Target, large ribosomal subunit protein uL29 from Candidatus Jorgensenbacteria: MKKNEFKEFKSKPLAELERAIADLEEKGAVLKLDVASGKIKSLKELRAVRKSIAQINTLITQKSAIARQDK

Starting binder, a nanobody (VHH): QVQLQESGGGLVQAGGSLRLSCATSTHTFSSRSMAWFRQAPGKEREFVAVLFRTGGVTDYANSVKNRFTISRDNAKNTVYLQMNSLKPEDTAVYYCAAIRRGGYPYDVSGVDNWGQGTQVTVSS

Structure prediction before any mutation:
Amino acid sequence: MKKNEFKEFKSKPLAELERAIADLEEKGAVLKLDVASGKIKSLKELRAVRKSIAQINTLITQKSAIARQDK
Amino acid sequence: QVQLQESGGGLVQAGGSLRLSCATSTHTFSSRSMAWFRQAPGKEREFVAVLFRTGGVTDYANSVKNRFTISRDNAKNTVYLQMNSLKPEDTAVYYCAAIRRGGYPYDVSGVDNWGQGTQVTVSS
């Protein structure tokens, strides 16, 4: 995802990050159908979605680790 | 039973802004991806914008990217399309659409329910 978008995600609460993951997984499933039907443009977009999921999962891991240290 | 009611269309000069609203039932709003489509005279209905079902992800047609913004207000069960920097090419009937669960939102094949449409006319 773009640098400005990622900066906004860093500040989001954990629940919003999890909702974003759910939506990105749905978008990825839709794009996989495009790729399977031969729509080459959707492959680039699918790769971008997968990268965003990985980036947000990293944020979720970091936020969860911080929350545990406070207990 | 899904009911979609668009409003906010009208006549606007090029470069102007307009906000469309789509009132939905609570059930639809909490469980469905929502989209805007448009149909210009003599053309097929085309994708404009989608807000995926939990509201964390949006997507746009290239022709409206960076000018249009889709959003929702959960308290009002309303989806919005903010349209800025309008061009004569944006002239169309705009339709609110509820996307079938797991449905493809980028063309009409994934749409379960349509609103009646609201006319947007952009004059030069």

The site is a mostly helical surface rich in charged residues. The nanobody's CDR2 loop gathers around the target's D23 and pairs charges with its E26 and K27, while CDR3 reaches the target's V30 and D34. Numbering is sequential along each chain, not an antibody scheme.

All structures and binding outcomes here are predicted from modeled complexes, not measured. Each round makes substitutions in the baseline, the best binder so far.

## Round 1: F52E/T54P

The F52E/T54P variant is predicted to bind less avidly than the baseline, and it has no reliable pose. In CDR2, F52 lies against the target's D23, E26 and K27, and T54 hydrogen-bonds to its R19 and D23. Glutamate brings negative charge near two acids, and proline cannot donate a backbone hydrogen bond. Either could be responsible.

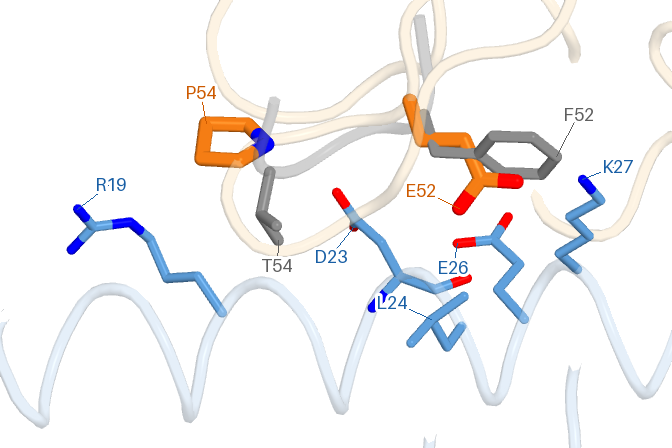
F52E/T54P overlaid on the earlier pose near target R19, D23, E26 and K27, with old side chains gray, new ones orange and target residues blue. Each close-up shows one of several predicted models, with close polar atoms joined by dashes; the discussion ignores those that don't recur across predictions.

## Round 2: G56D/V57R

G56D/V57R is a predicted loss for binding. Both original residues hydrogen-bond to the target's D23 through their backbones, and V57 also touches its L24. The variant cannot be placed with confidence, perhaps because two new charges disturb this closely fitted stretch of CDR2.

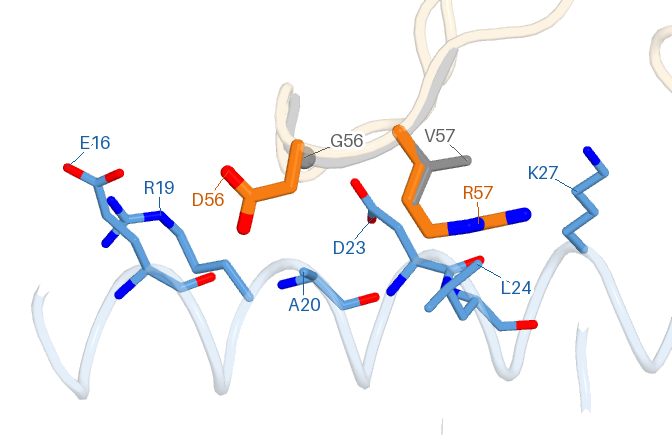
G56D/V57R overlaid on the earlier pose near target A20, D23 and L24.

## Round 3: G56S

For G56S, the computed result is a gain over the baseline. Serine keeps the backbone hydrogen bond to the target's D23 and adds contact with its A20. A small, neutral side chain apparently fills space that glycine leaves empty. G56S is carried forward.

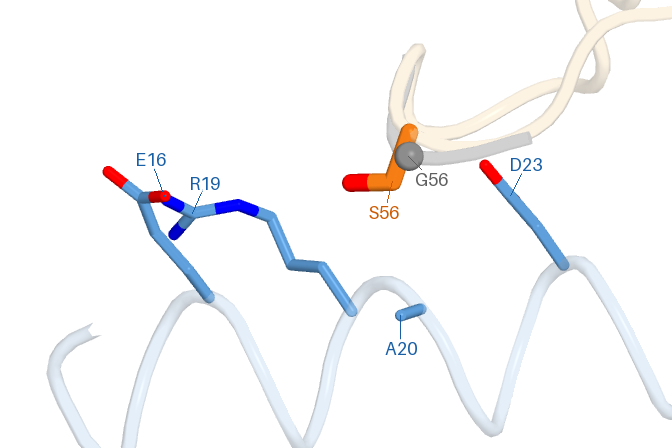
G56S beside target R19, A20 and D23.

## Round 4: V57I

In this model, V57I appears to leave the binder better at binding the target. Isoleucine retains valine's contacts with the target's D23 and L24 and also reaches A20, plausibly burying more nonpolar surface. The binder's R53 gains a backbone hydrogen bond to D23 as well. V57I joins the baseline.

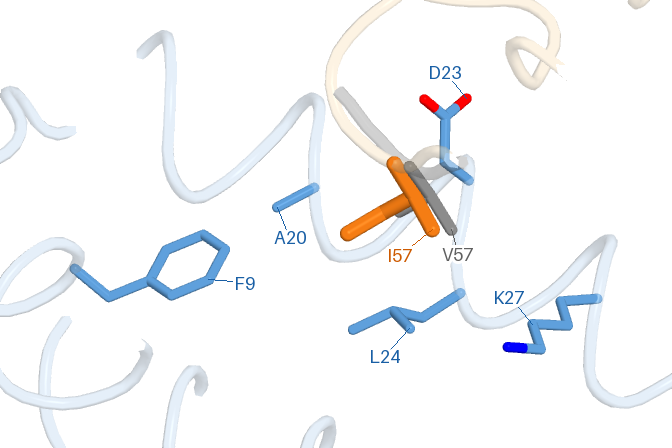
V57I beside target A20, D23 and L24.

## Round 5: S56D

The S56D variant is expected to bind far less avidly than the baseline. Aspartate keeps serine's contacts with the target's A20 and D23 and forms a salt bridge with its R19, but sits close to its E16. Repulsion and the cost of shedding water may outweigh the new charge pair.

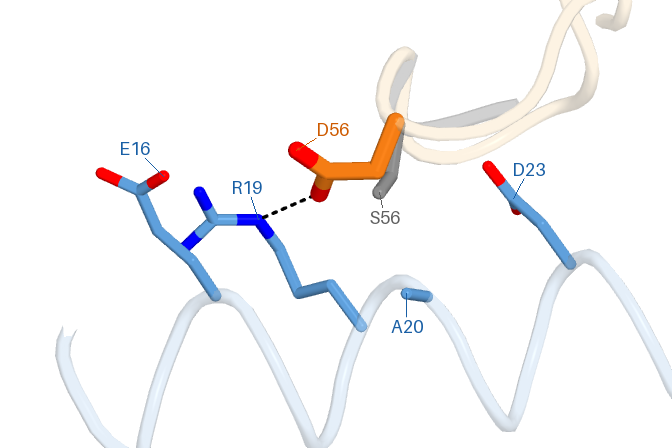
S56D beside target E16, R19, A20 and D23.

## Round 6: F52E

F52E alone is a large predicted loss, and no dependable pose emerges. The aromatic ring covering the target's D23, E26 and K27 gives way to a carboxylate, which the two acids probably repel. This substitution carries a predicted cost even without the proline of round 1.

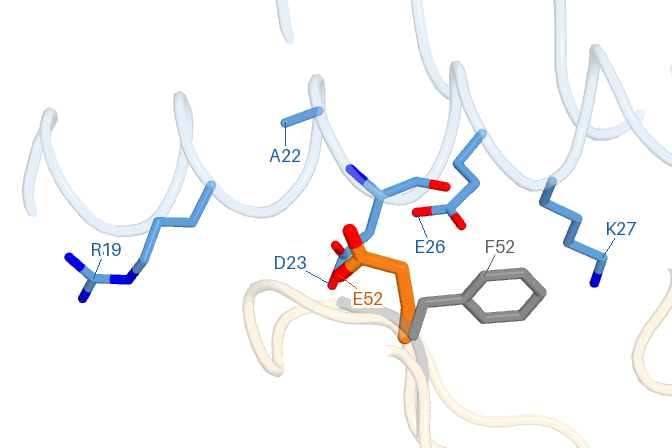
F52E overlaid on the earlier pose near target D23, E26 and K27.

## Round 7: I57A/Y106F

For I57A/Y106F, modeled binding falls far below the baseline, and the pose is uncertain. Alanine removes most of the side chain resting on the target's A20, D23 and L24. Phenylalanine removes the hydroxyl from Y106, a CDR3 residue against the target's V30. Lost packing at 57 is a plausible cause, but the effects are not separated.

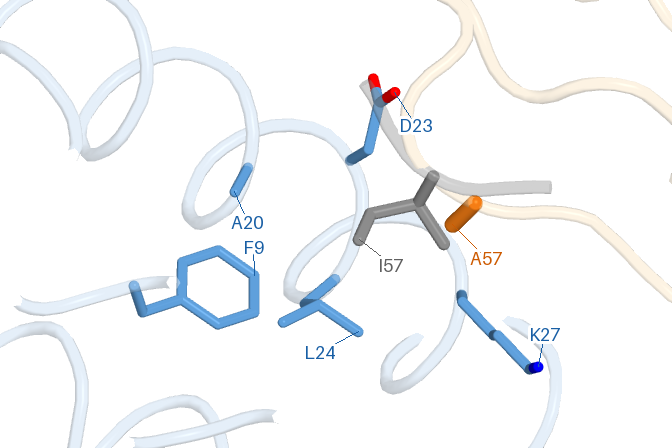
I57A beside target A20, D23 and L24.

## Round 8: S33D/T54I

In this model, S33D/T54I leaves the binder much worse at binding, with no convincing pose. S33, in CDR1, hydrogen-bonds to the target's E26, so aspartate would set one acid against another. Isoleucine lacks the hydroxyl that T54 offers near the target's R19 and D23. Either change could contribute.

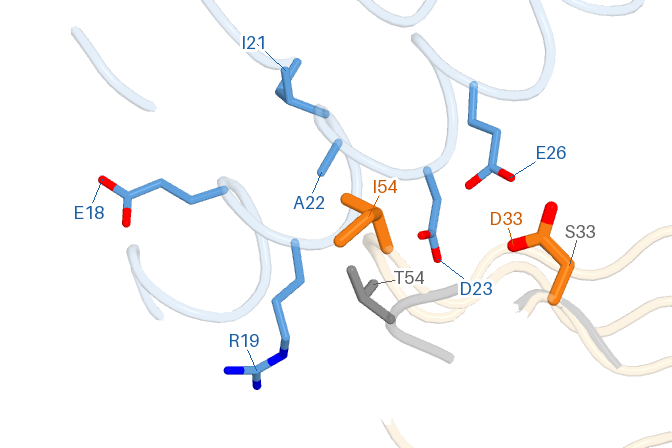
S33D/T54I overlaid on the earlier pose near target R19, D23 and E26.

## Round 9: F29L/T54Q

The F29L/T54Q variant is predicted to bind more avidly than the baseline. Position 29, in CDR1, has no lasting target contact with either side chain. Q54 still lies against the target's R19 and D23 and keeps the backbone bond to D23, but loses threonine's other hydrogen bonds. The binder's Y106 also loosens from the target's V30. These contacts do not explain the gain, and both substitutions carry forward together.

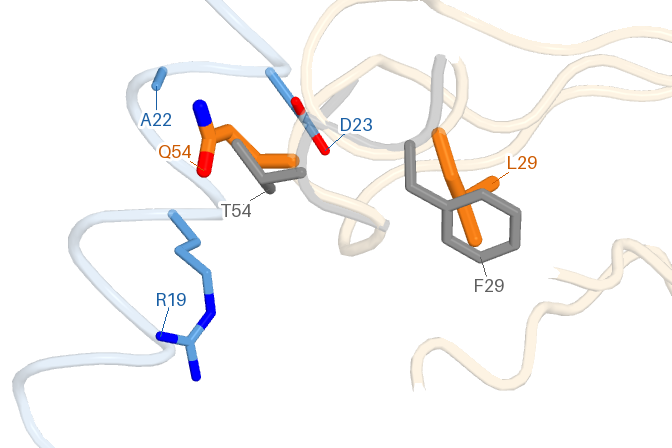
F29L/T54Q with target R19, A22 and D23.

## Round 10: S33I/Y106V

S33I/Y106V is a large predicted loss for binding. I33 touches the target's E26 but cannot hydrogen-bond to it as serine does, and V106 gives up tyrosine's faint contact with the target's K27 and V30. The pose shifts: the binder's R53 settles against E26, while its Y104 loses a hydrogen bond to target D34 and its P105 leaves V30. The rearrangement could stem from either substitution.

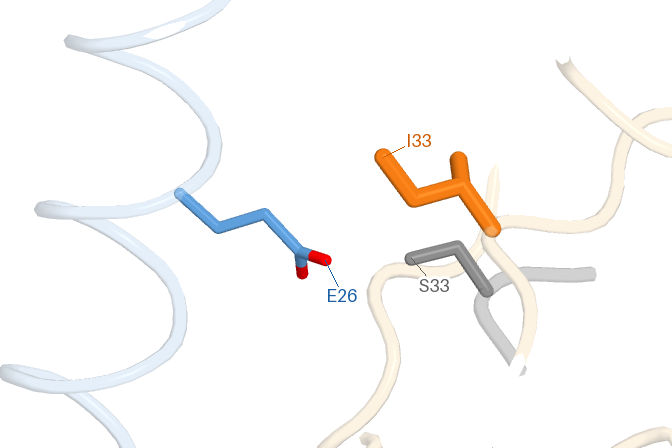
S33I beside target E26.

## Round 11: F52L/Y106F

For F52L/Y106F, the computed result is a steep drop from the baseline, without a trustworthy pose. Leucine is hydrophobic but lacks the flat face that F52 presents to the target's D23, E26 and K27. Y106 only grazes the target, yet Y106F also appears in round 7's large loss, so it remains a suspect.

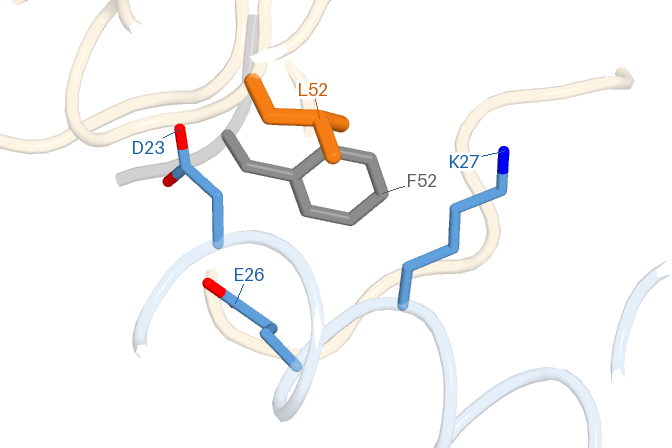
F52L beside target D23, E26 and K27.

## Round 12: D59Y

In this model, D59Y leaves the binder far worse at binding, and its placement is unresolved. D59, in CDR2, forms a salt bridge with the target's K27 while lying near its E45. Tyrosine would remove the like-charge pairing but also the bridge, which seems to matter more. Its bulk may add to the cost.

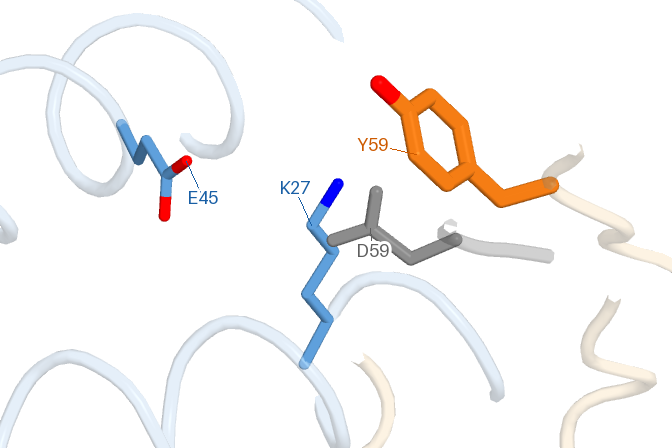
D59Y beside target K27 and E45.

## Round 13: F52W/Y104S

The F52W/Y104S variant is expected to bind more avidly than the baseline. Tryptophan keeps phenylalanine's contacts with the target's D23, E26 and K27 and extends to V30. In CDR3, S104 only brushes V30, giving up tyrosine's packing and hydrogen bond with the target's D34. The binder also loses the S33 bond to E26 and the P105 contact with V30. The broader ring may compensate, though this pair alone cannot show it. Both substitutions are kept.

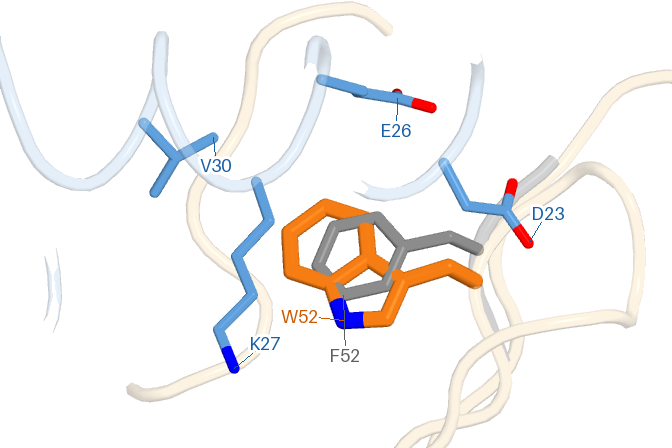
F52W beside target D23, E26, K27 and V30.

## Round 14: S33T

S33T is predicted to be binding-neutral. Serine now makes only marginal contact with the target's E26, and threonine does the same, so the added methyl group seems to have little to act on. The baseline keeps S33.

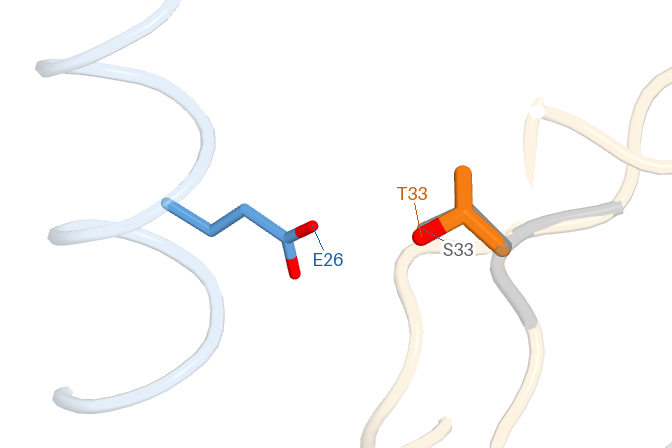
S33T beside target E26.

## Round 15: R53V/I57W

For R53V/I57W, modeled binding is about level with the baseline. V53 keeps the backbone bond to the target's D23 but loses arginine's salt bridge with E26. W57 stays on the target's D23 and L24 while trading A20 for M1 and F9. New packing may offset the lost bridge, or both changes may matter little. Neither is adopted.

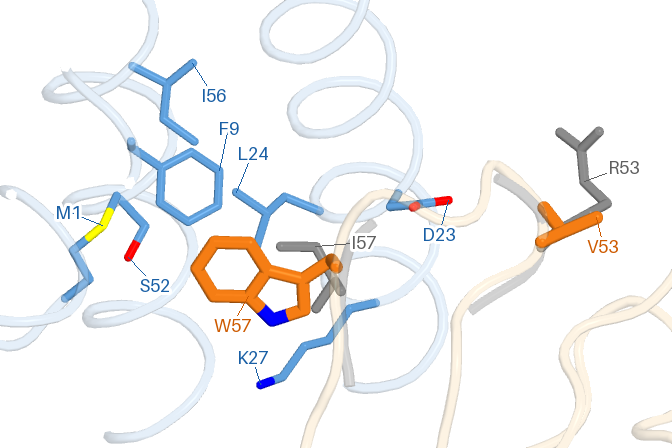
R53V/I57W with target M1, F9, D23 and L24.

## Round 16: I57T/D59Y

In this model, I57T/D59Y leaves the binder much worse at binding, with no settled pose. Threonine puts a smaller, polar group where isoleucine meets the target's A20 and L24, and tyrosine again removes the salt bridge to its K27. D59Y is very costly alone, so this says little about threonine.

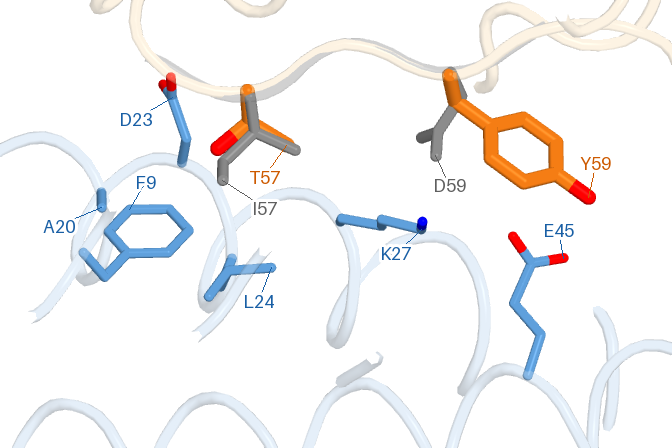
I57T/D59Y overlaid on the earlier pose near target A20, L24, K27 and E45.

## Round 17: W52F

The W52F variant is predicted to bind less avidly than the baseline. Phenylalanine still covers the target's D23, E26 and K27 but falls short of V30. The binder regains the S33 bond to E26 and the P105 contact with V30, evidently without making up the difference. With S104 held constant, this reversal isolates a benefit from tryptophan, and W52 stays.

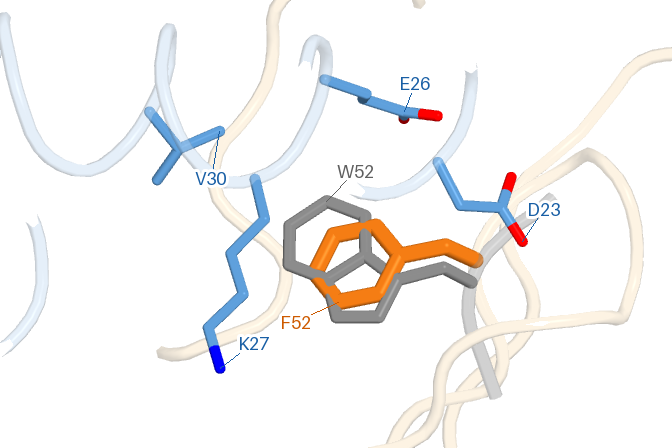
W52F beside target D23, E26, K27 and V30.

## The final design and the target's preferences

The best design, from round 13, carries F29L/F52W/T54Q/G56S/V57I/Y104S. It has a confidently modeled interface and is predicted to bind far better than the starting nanobody.

Final sequence: QVQLQESGGGLVQAGGSLRLSCATSTHTLSSRSMAWFRQAPGKEREFVAVLWRQGSITDYANSVKNRFTISRDNAKNTVYLQMNSLKPEDTAVYYCAAIRRGGSPYDVSGVDNWGQGTQVTVSS

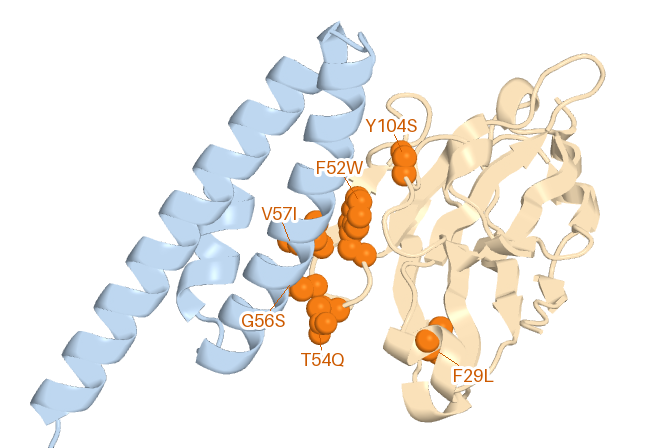
The final complex, with the target pale blue, the binder pale orange and side chains that differ from the start as orange spheres.

The predictions favor an interface carried by CDR2, with the backbone of binder residues 53 to 57 hydrogen-bonding to the target's D23. Position 52 does best with a broad aromatic side chain, tryptophan, spanning the target's D23, E26, K27 and V30. Position 56 suits a small, neutral serine against the target's R19 and A20, and position 57 a sizable hydrophobic residue such as isoleucine against its A20 and L24. Position 59 favors aspartate, paired with the target's K27. Polar threonine and glutamine both fit at 54, as do serine and threonine at 33. The R53 salt bridge can be lost without a net predicted cost, at least alongside I57W.

The predictions argue most clearly against acidic side chains at 52 and 56, where the target's own acids lie close, and against replacing D59 with tyrosine. Shrinking residue 57, putting proline or isoleucine at 54, putting aspartate or isoleucine at 33, and replacing Y106 also look risky, though that evidence comes only from paired substitutions.